The target is the Holliday junction resolvase from Streptomycetaceae.

Target sequence: MTRSNYARGRDLEHRVRSELREQGYEVLRTAGSKSKVDLVAIKPRQILFVQCKRSGALPPAEWNALWDLSAIAGAVPVLAEQLSRGRRYWRLTARKAIPGARQPMVELQLDELAGVPL

Starting antibody Fv, numbered sequentially along each chain: VH: EVQLLESGGGLVQPGGSLRLSCAASGFTFIEFKMSWVRQAPGKGLEWVSSIWAYSDNSYYADSVKGRFTISRDNSKNTLYLQMNSLRAEDTAVYYCARLGVRPPNSNALETVWGQGTTVTVSS VL: QAVLTQPASLSASPGASASLTCTLRSGIYVETKSIYWYQQKPGSPPQYLLRYLSDSNKQQGSGVPSRFSGSKDASANAGILLISGLQSEDEADYYCMILKKLRTVFGGGTKLTVL

All structures and binding effects here are computational predictions, not measurements.

Step 1 makes light L53Y in the starting design, the first template, and predicted affinity decreases. In CDR-L2, Leu53 rests against target Glu107 and Gln109. Tyrosine keeps that packing and hydrogen-bonds to Glu107, but light Ser54 and Asn57 lose their bonds to the same residue. The larger ring may displace its neighbours, and leucine stays.

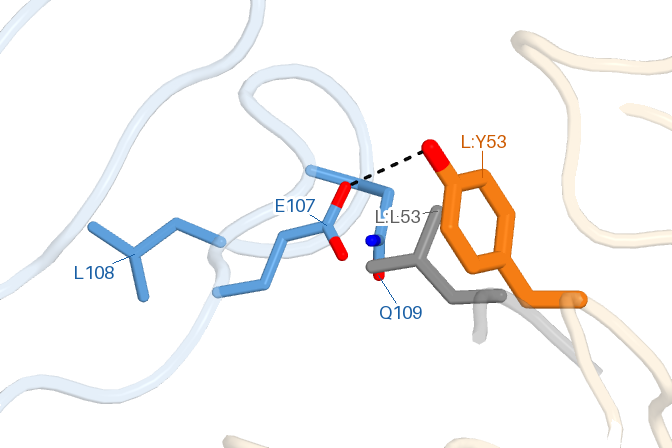
Light L53Y beside target Glu107, Leu108 and Gln109, with the old side chain gray, the new one orange and target residues blue. Dashes in these pictures mark polar contacts in a single prediction; a bond that most other predictions lack is treated as absent in the text.

Step 2, heavy Y54W + light Y29D, is predicted to diminish binding. Heavy Tyr54 in CDR-H2 hydrogen-bonds to target Arg45 and lies against it and Val116, whereas tryptophan finds no lasting contact. In CDR-L1, Asp29 only grazes target Arg85, where tyrosine covered Arg85 and Gly86. CDR-H3 gains contacts, but apparently too little to compensate, especially as light-chain salt bridges to target Arg85 and Glu112 also disappear.

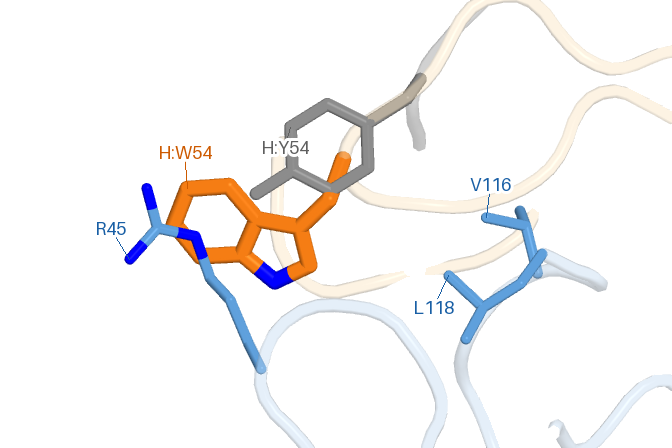
Heavy Y54W with target Arg45, Val116 and Leu118.

Step 3, heavy R102L + light S34I, is expected to give a weaker binder. Heavy Arg102 in CDR-H3 pairs its backbone with that of target Glu112, a bond leucine does not keep. In CDR-L1, Ile34 replaces serine's hydrogen bond to Glu112 with packing against target Gln109 and Glu112. This glutamate probably prefers polar partners, though the changes cannot be separated.

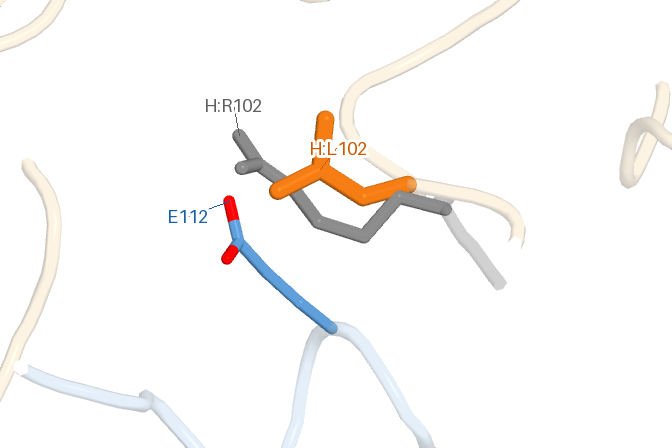
Heavy R102L with target Glu112.

In step 4, light E31W + S34L + R51S, predicted affinity decreases sharply. The template has a salt bridge from light Glu31 to target Arg85, while light Ser34 and framework Arg51 both engage target Glu112. All these polar side chains are removed, which plausibly accounts for the drop. The variant cannot be placed reliably, so its new contacts are unknown.

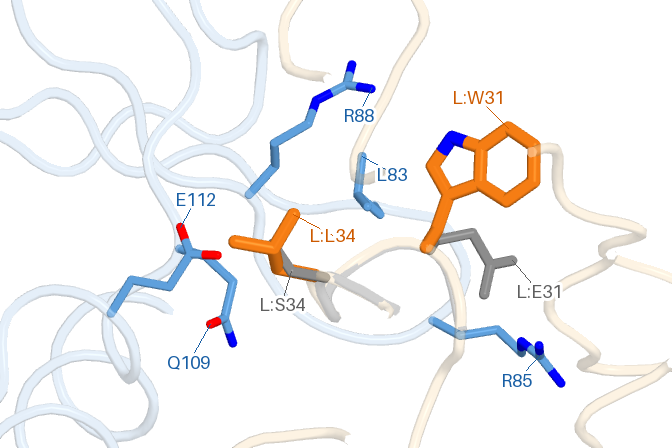
Light S34L and E31W laid onto the template's pose, near target Arg85, Arg88, Gln109 and Glu112.

Step 5, heavy Y54Q + light S34K, is predicted to diminish binding greatly. It replaces the ring lying on target Arg45 and Val116 and the small hydrogen-bond donor to target Glu112. Lysine could complement glutamate in charge yet be too long for this position, but the binding geometry is too uncertain to tell.

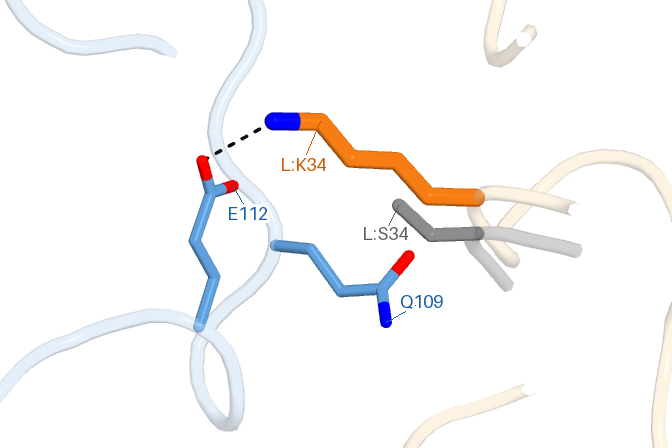
Light S34K with target Gln109 and Glu112.

With heavy P103V in step 6, predicted affinity is essentially unchanged. This CDR-H3 proline brushes target Leu113, while valine settles against target Val116. The added nonpolar contact brings no clear benefit, so the template keeps proline.

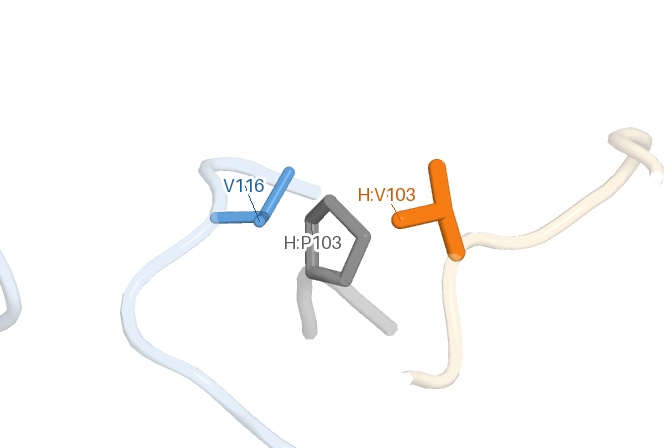
Heavy P103V near target Val116, with the old binder laid onto the new pose.

Step 7, heavy W52Q + light T32V, is expected to bind about as well as the template. Heavy Trp52 in CDR-H2 covers target Ala114 and Val116 and bonds to the Ala114 backbone, while glutamine holds no stable contact. In CDR-L1, the loosely touching Thr32 becomes a valine whose backbone bonds to target Gln109. Loss and gain may cancel. Neither change is kept.

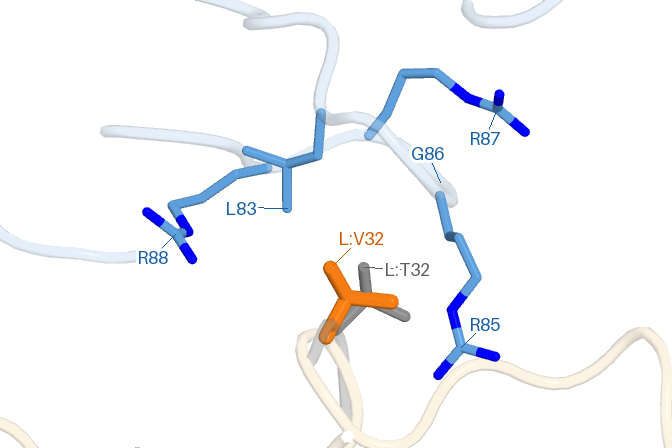
Light T32V with target Leu83 and Arg85 through Arg88.

Step 8, heavy P104L + light S54F, is expected to yield a much weaker binder. Heavy residue 104 in CDR-H3 moves from target Gln46 to Val76 and Leu113. Light Phe54 in CDR-L2 lies against target Arg88 and Glu107 but cannot make serine's hydrogen bond to Glu107. A nonpolar ring between charged groups may be costly, though either change could be responsible.

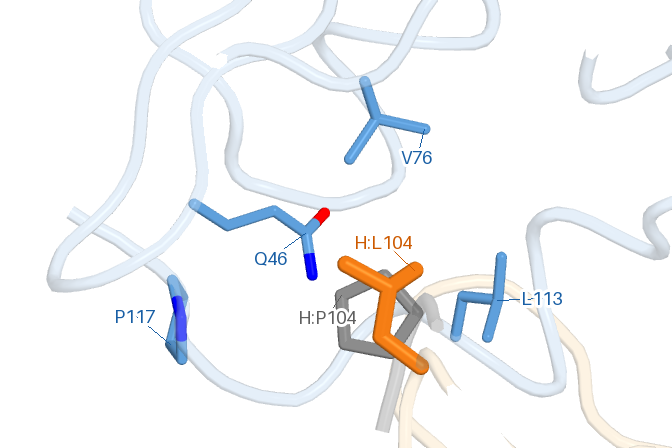
Heavy P104L with target Gln46, Val76, Leu113 and Pro117.

Step 9 combines heavy P104N + light Y29R + light S54R, and predicted affinity decreases steeply. Heavy Asn104 gives up proline's contact with target Gln46 and scarcely reaches Arg91. Light Arg54 forms a salt bridge with target Glu107 but sits close to target Arg88, and light Arg29 puts a positive charge by target Arg85, where tyrosine packed. The binder shifts, and light Asn77 loses its bond to Arg85. Charge repulsion is a likely contributor.

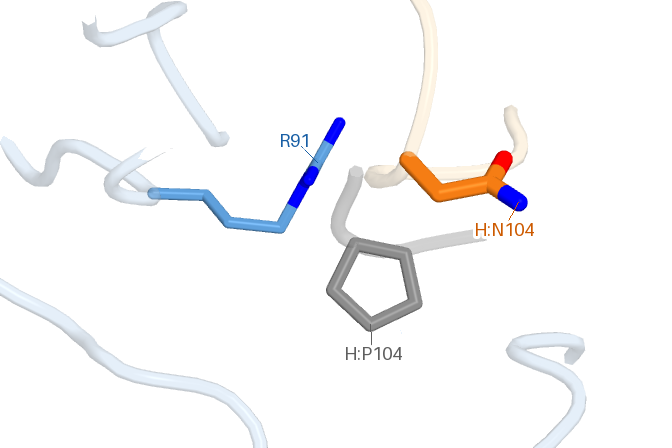
Heavy P104N near target Arg91, with the old binder superimposed on the new pose.

Step 10, heavy P104I alone, is predicted to boost binding. Proline's packing against target Gln46 is lost and isoleucine makes no persistent contact in its place, so the contacts do not explain the gain. This variant becomes the template.

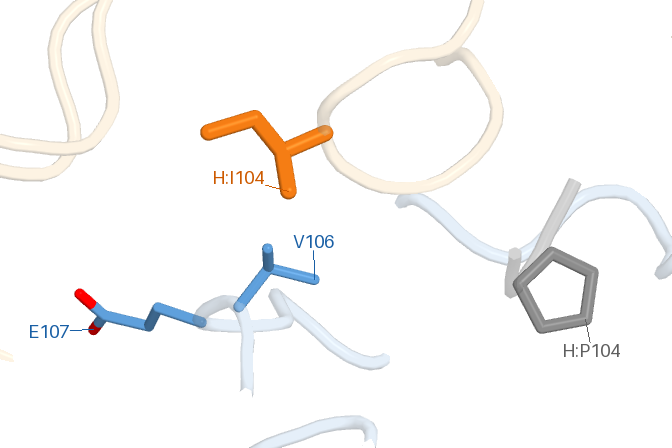
Heavy P104I near target Val106 and Glu107, with the old binder laid onto the new pose.

In step 11, light T32V + Y36R, predicted affinity increases. Light Val32 trades threonine's packing on target Gly86 for a backbone bond to Gln109. Also in CDR-L1, Arg36 replaces tyrosine's hydrogen bond to target Glu112 with a salt bridge and packing. Heavy Ile104 now meets target Leu108, while light Arg51 stops packing against Glu112 and light Asn57 releases the target Glu107 backbone. Charge pairing is an appealing explanation, but neither change is tested alone. Both enter the template.

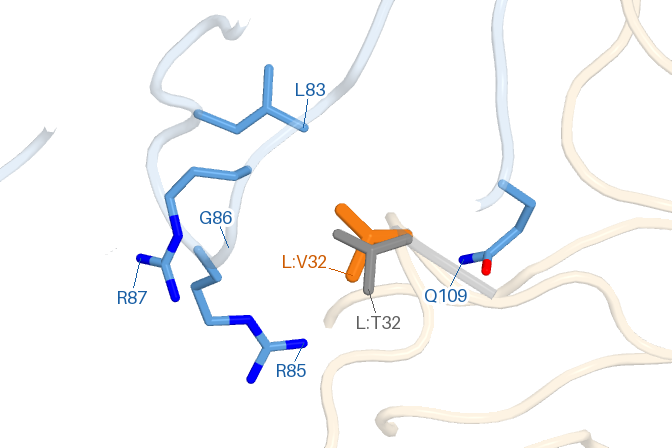
Light T32V with target Leu83, Arg85, Gly86, Arg87 and Gln109.

Step 12, heavy E31V + light E31Y + light L102Y, is expected to make a weaker binder. Heavy residue 31 in CDR-H1 touches target Pro117 either way. Light Tyr102 in CDR-L3 keeps leucine's contact with target Gln23 and adds a bond to the Gly24 backbone. Light Tyr31 meets target Leu83 and bonds to Arg88, but forfeits the salt bridge to Arg85. Light Asn57 regains its bond, while light Ala74 and Asn77 lose theirs to Arg85. Releasing that target arginine may outweigh the gains, and the template stands.

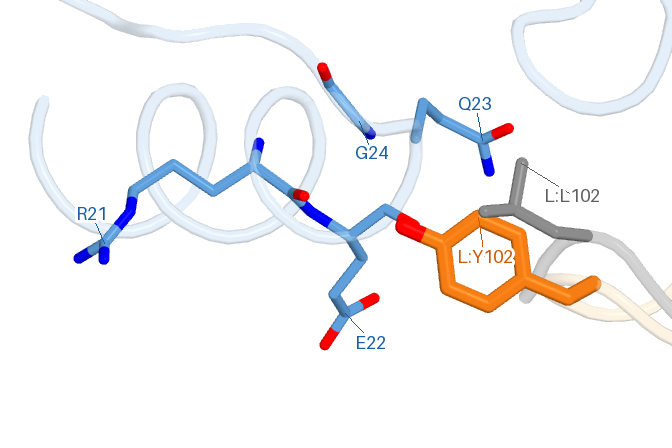
Light L102Y with target Arg21, Glu22, Gln23 and Gly24.

Step 13, heavy V101K + light R36K + light N57K, is predicted to diminish binding severely. In the template, heavy Val101 in CDR-H3 nestles against target Glu112, Leu113 and Ala114, light Arg36 pairs with Glu112, and light Asn57 skims target Glu107. Lysines might seem suited to this acidic stretch, but they lack valine's compact shape and arginine's broad hydrogen-bonding group. No dependable pose emerges to show which change matters.

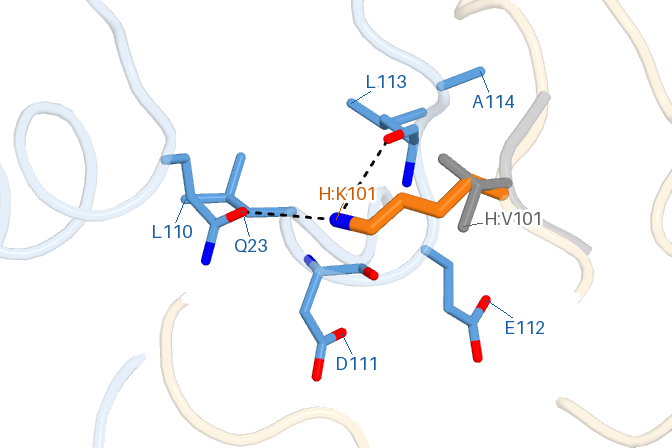
Heavy V101K with target Gln23 and Leu110 through Ala114.

With heavy R102E in step 14, predicted affinity decreases. Heavy Arg102 makes backbone-to-backbone bonds with target Glu112 and Ala114. Glutamate retains only the former, and heavy Val101 loses its packing against Glu112. A negative side chain near the target's acidic residues probably unsettles the loop, so even a backbone contact can depend on the side chain. Arginine stays.

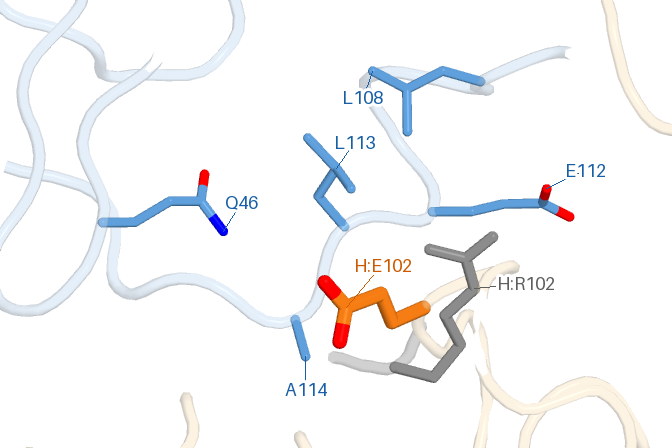
Heavy R102E with target Gln46, Leu108, Glu112, Leu113 and Ala114.

Step 15, heavy K33M + light S54N + light L99R, is expected to give a stronger binder. Heavy residue 33 in CDR-H1 hardly contacts target Ala114 before or after. Light Asn54 hydrogen-bonds to target Glu107, which serine only brushes in this template. In CDR-L3, Leu99 lies against target Asp111 and Glu112, while arginine stays on Asp111 and bonds to its backbone. Light Arg51 also packs against Glu112 again. The added hydrogen bonds plausibly help, although no single change can be credited. All three are carried forward.

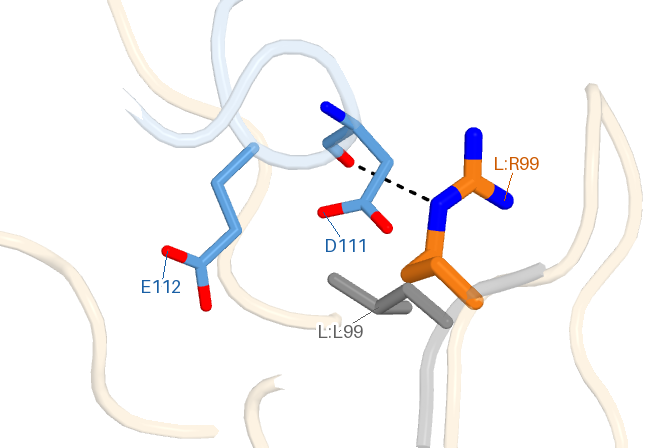
Light L99R with target Asp111 and Glu112.

The best design of the series carries heavy K33M + P104I and light T32V + Y36R + S54N + L99R. Its interface is modelled with confidence, and it is expected to be a much stronger binder than the start.

Final sequence: VH: EVQLLESGGGLVQPGGSLRLSCAASGFTFIEFMMSWVRQAPGKGLEWVSSIWAYSDNSYYADSVKGRFTISRDNSKNTLYLQMNSLRAEDTAVYYCARLGVRPINSNALETVWGQGTTVTVSS VL: QAVLTQPASLSASPGASASLTCTLRSGIYVEVKSIRWYQQKPGSPPQYLLRYLNDSNKQQGSGVPSRFSGSKDASANAGILLISGLQSEDEADYYCMIRKKLRTVFGGGTKLTVL

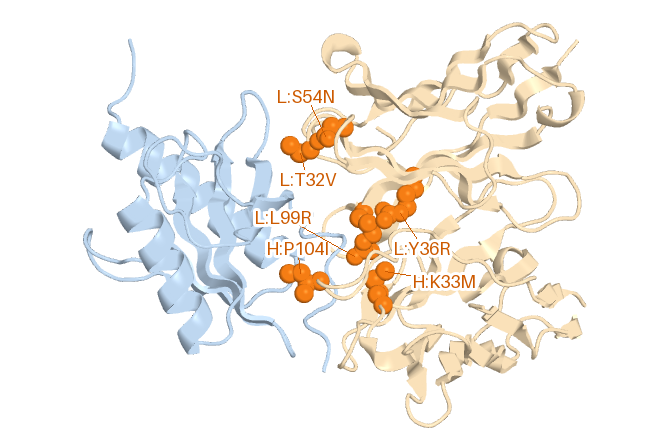
The final complex, target pale blue and binder pale orange, with side chains that differ from the start as orange spheres.

The predictions favor hydrogen-bond donors and well-placed positive charges around the target's acidic residues: light Ser34, Arg36 and Arg51 at Glu112, light Lys33 and Arg99 at Asp111, and light Asn54, beside Leu53, at Glu107. Target Arg85 is best served by aromatic light Tyr29, acidic light Glu31 and polar light Asn77.

Along target Glu112 to Pro117, they favor heavy Arg102 for its backbone bonds, with compact, branched hydrophobic residues at heavy 101 and 104. In the final model, heavy Ile104 reaches target Val76, Arg91, Leu113 and Val116, and heavy Tyr54 stays on target Arg45.

They disfavor tyrosine at light 53 and an acid at heavy 102. Less certainly, since the evidence comes from combined changes, they also argue against larger side chains at light 34, positive charges beside target Arg85 or Arg88, and trading salt bridges or hydrogen bonds for nonpolar bulk.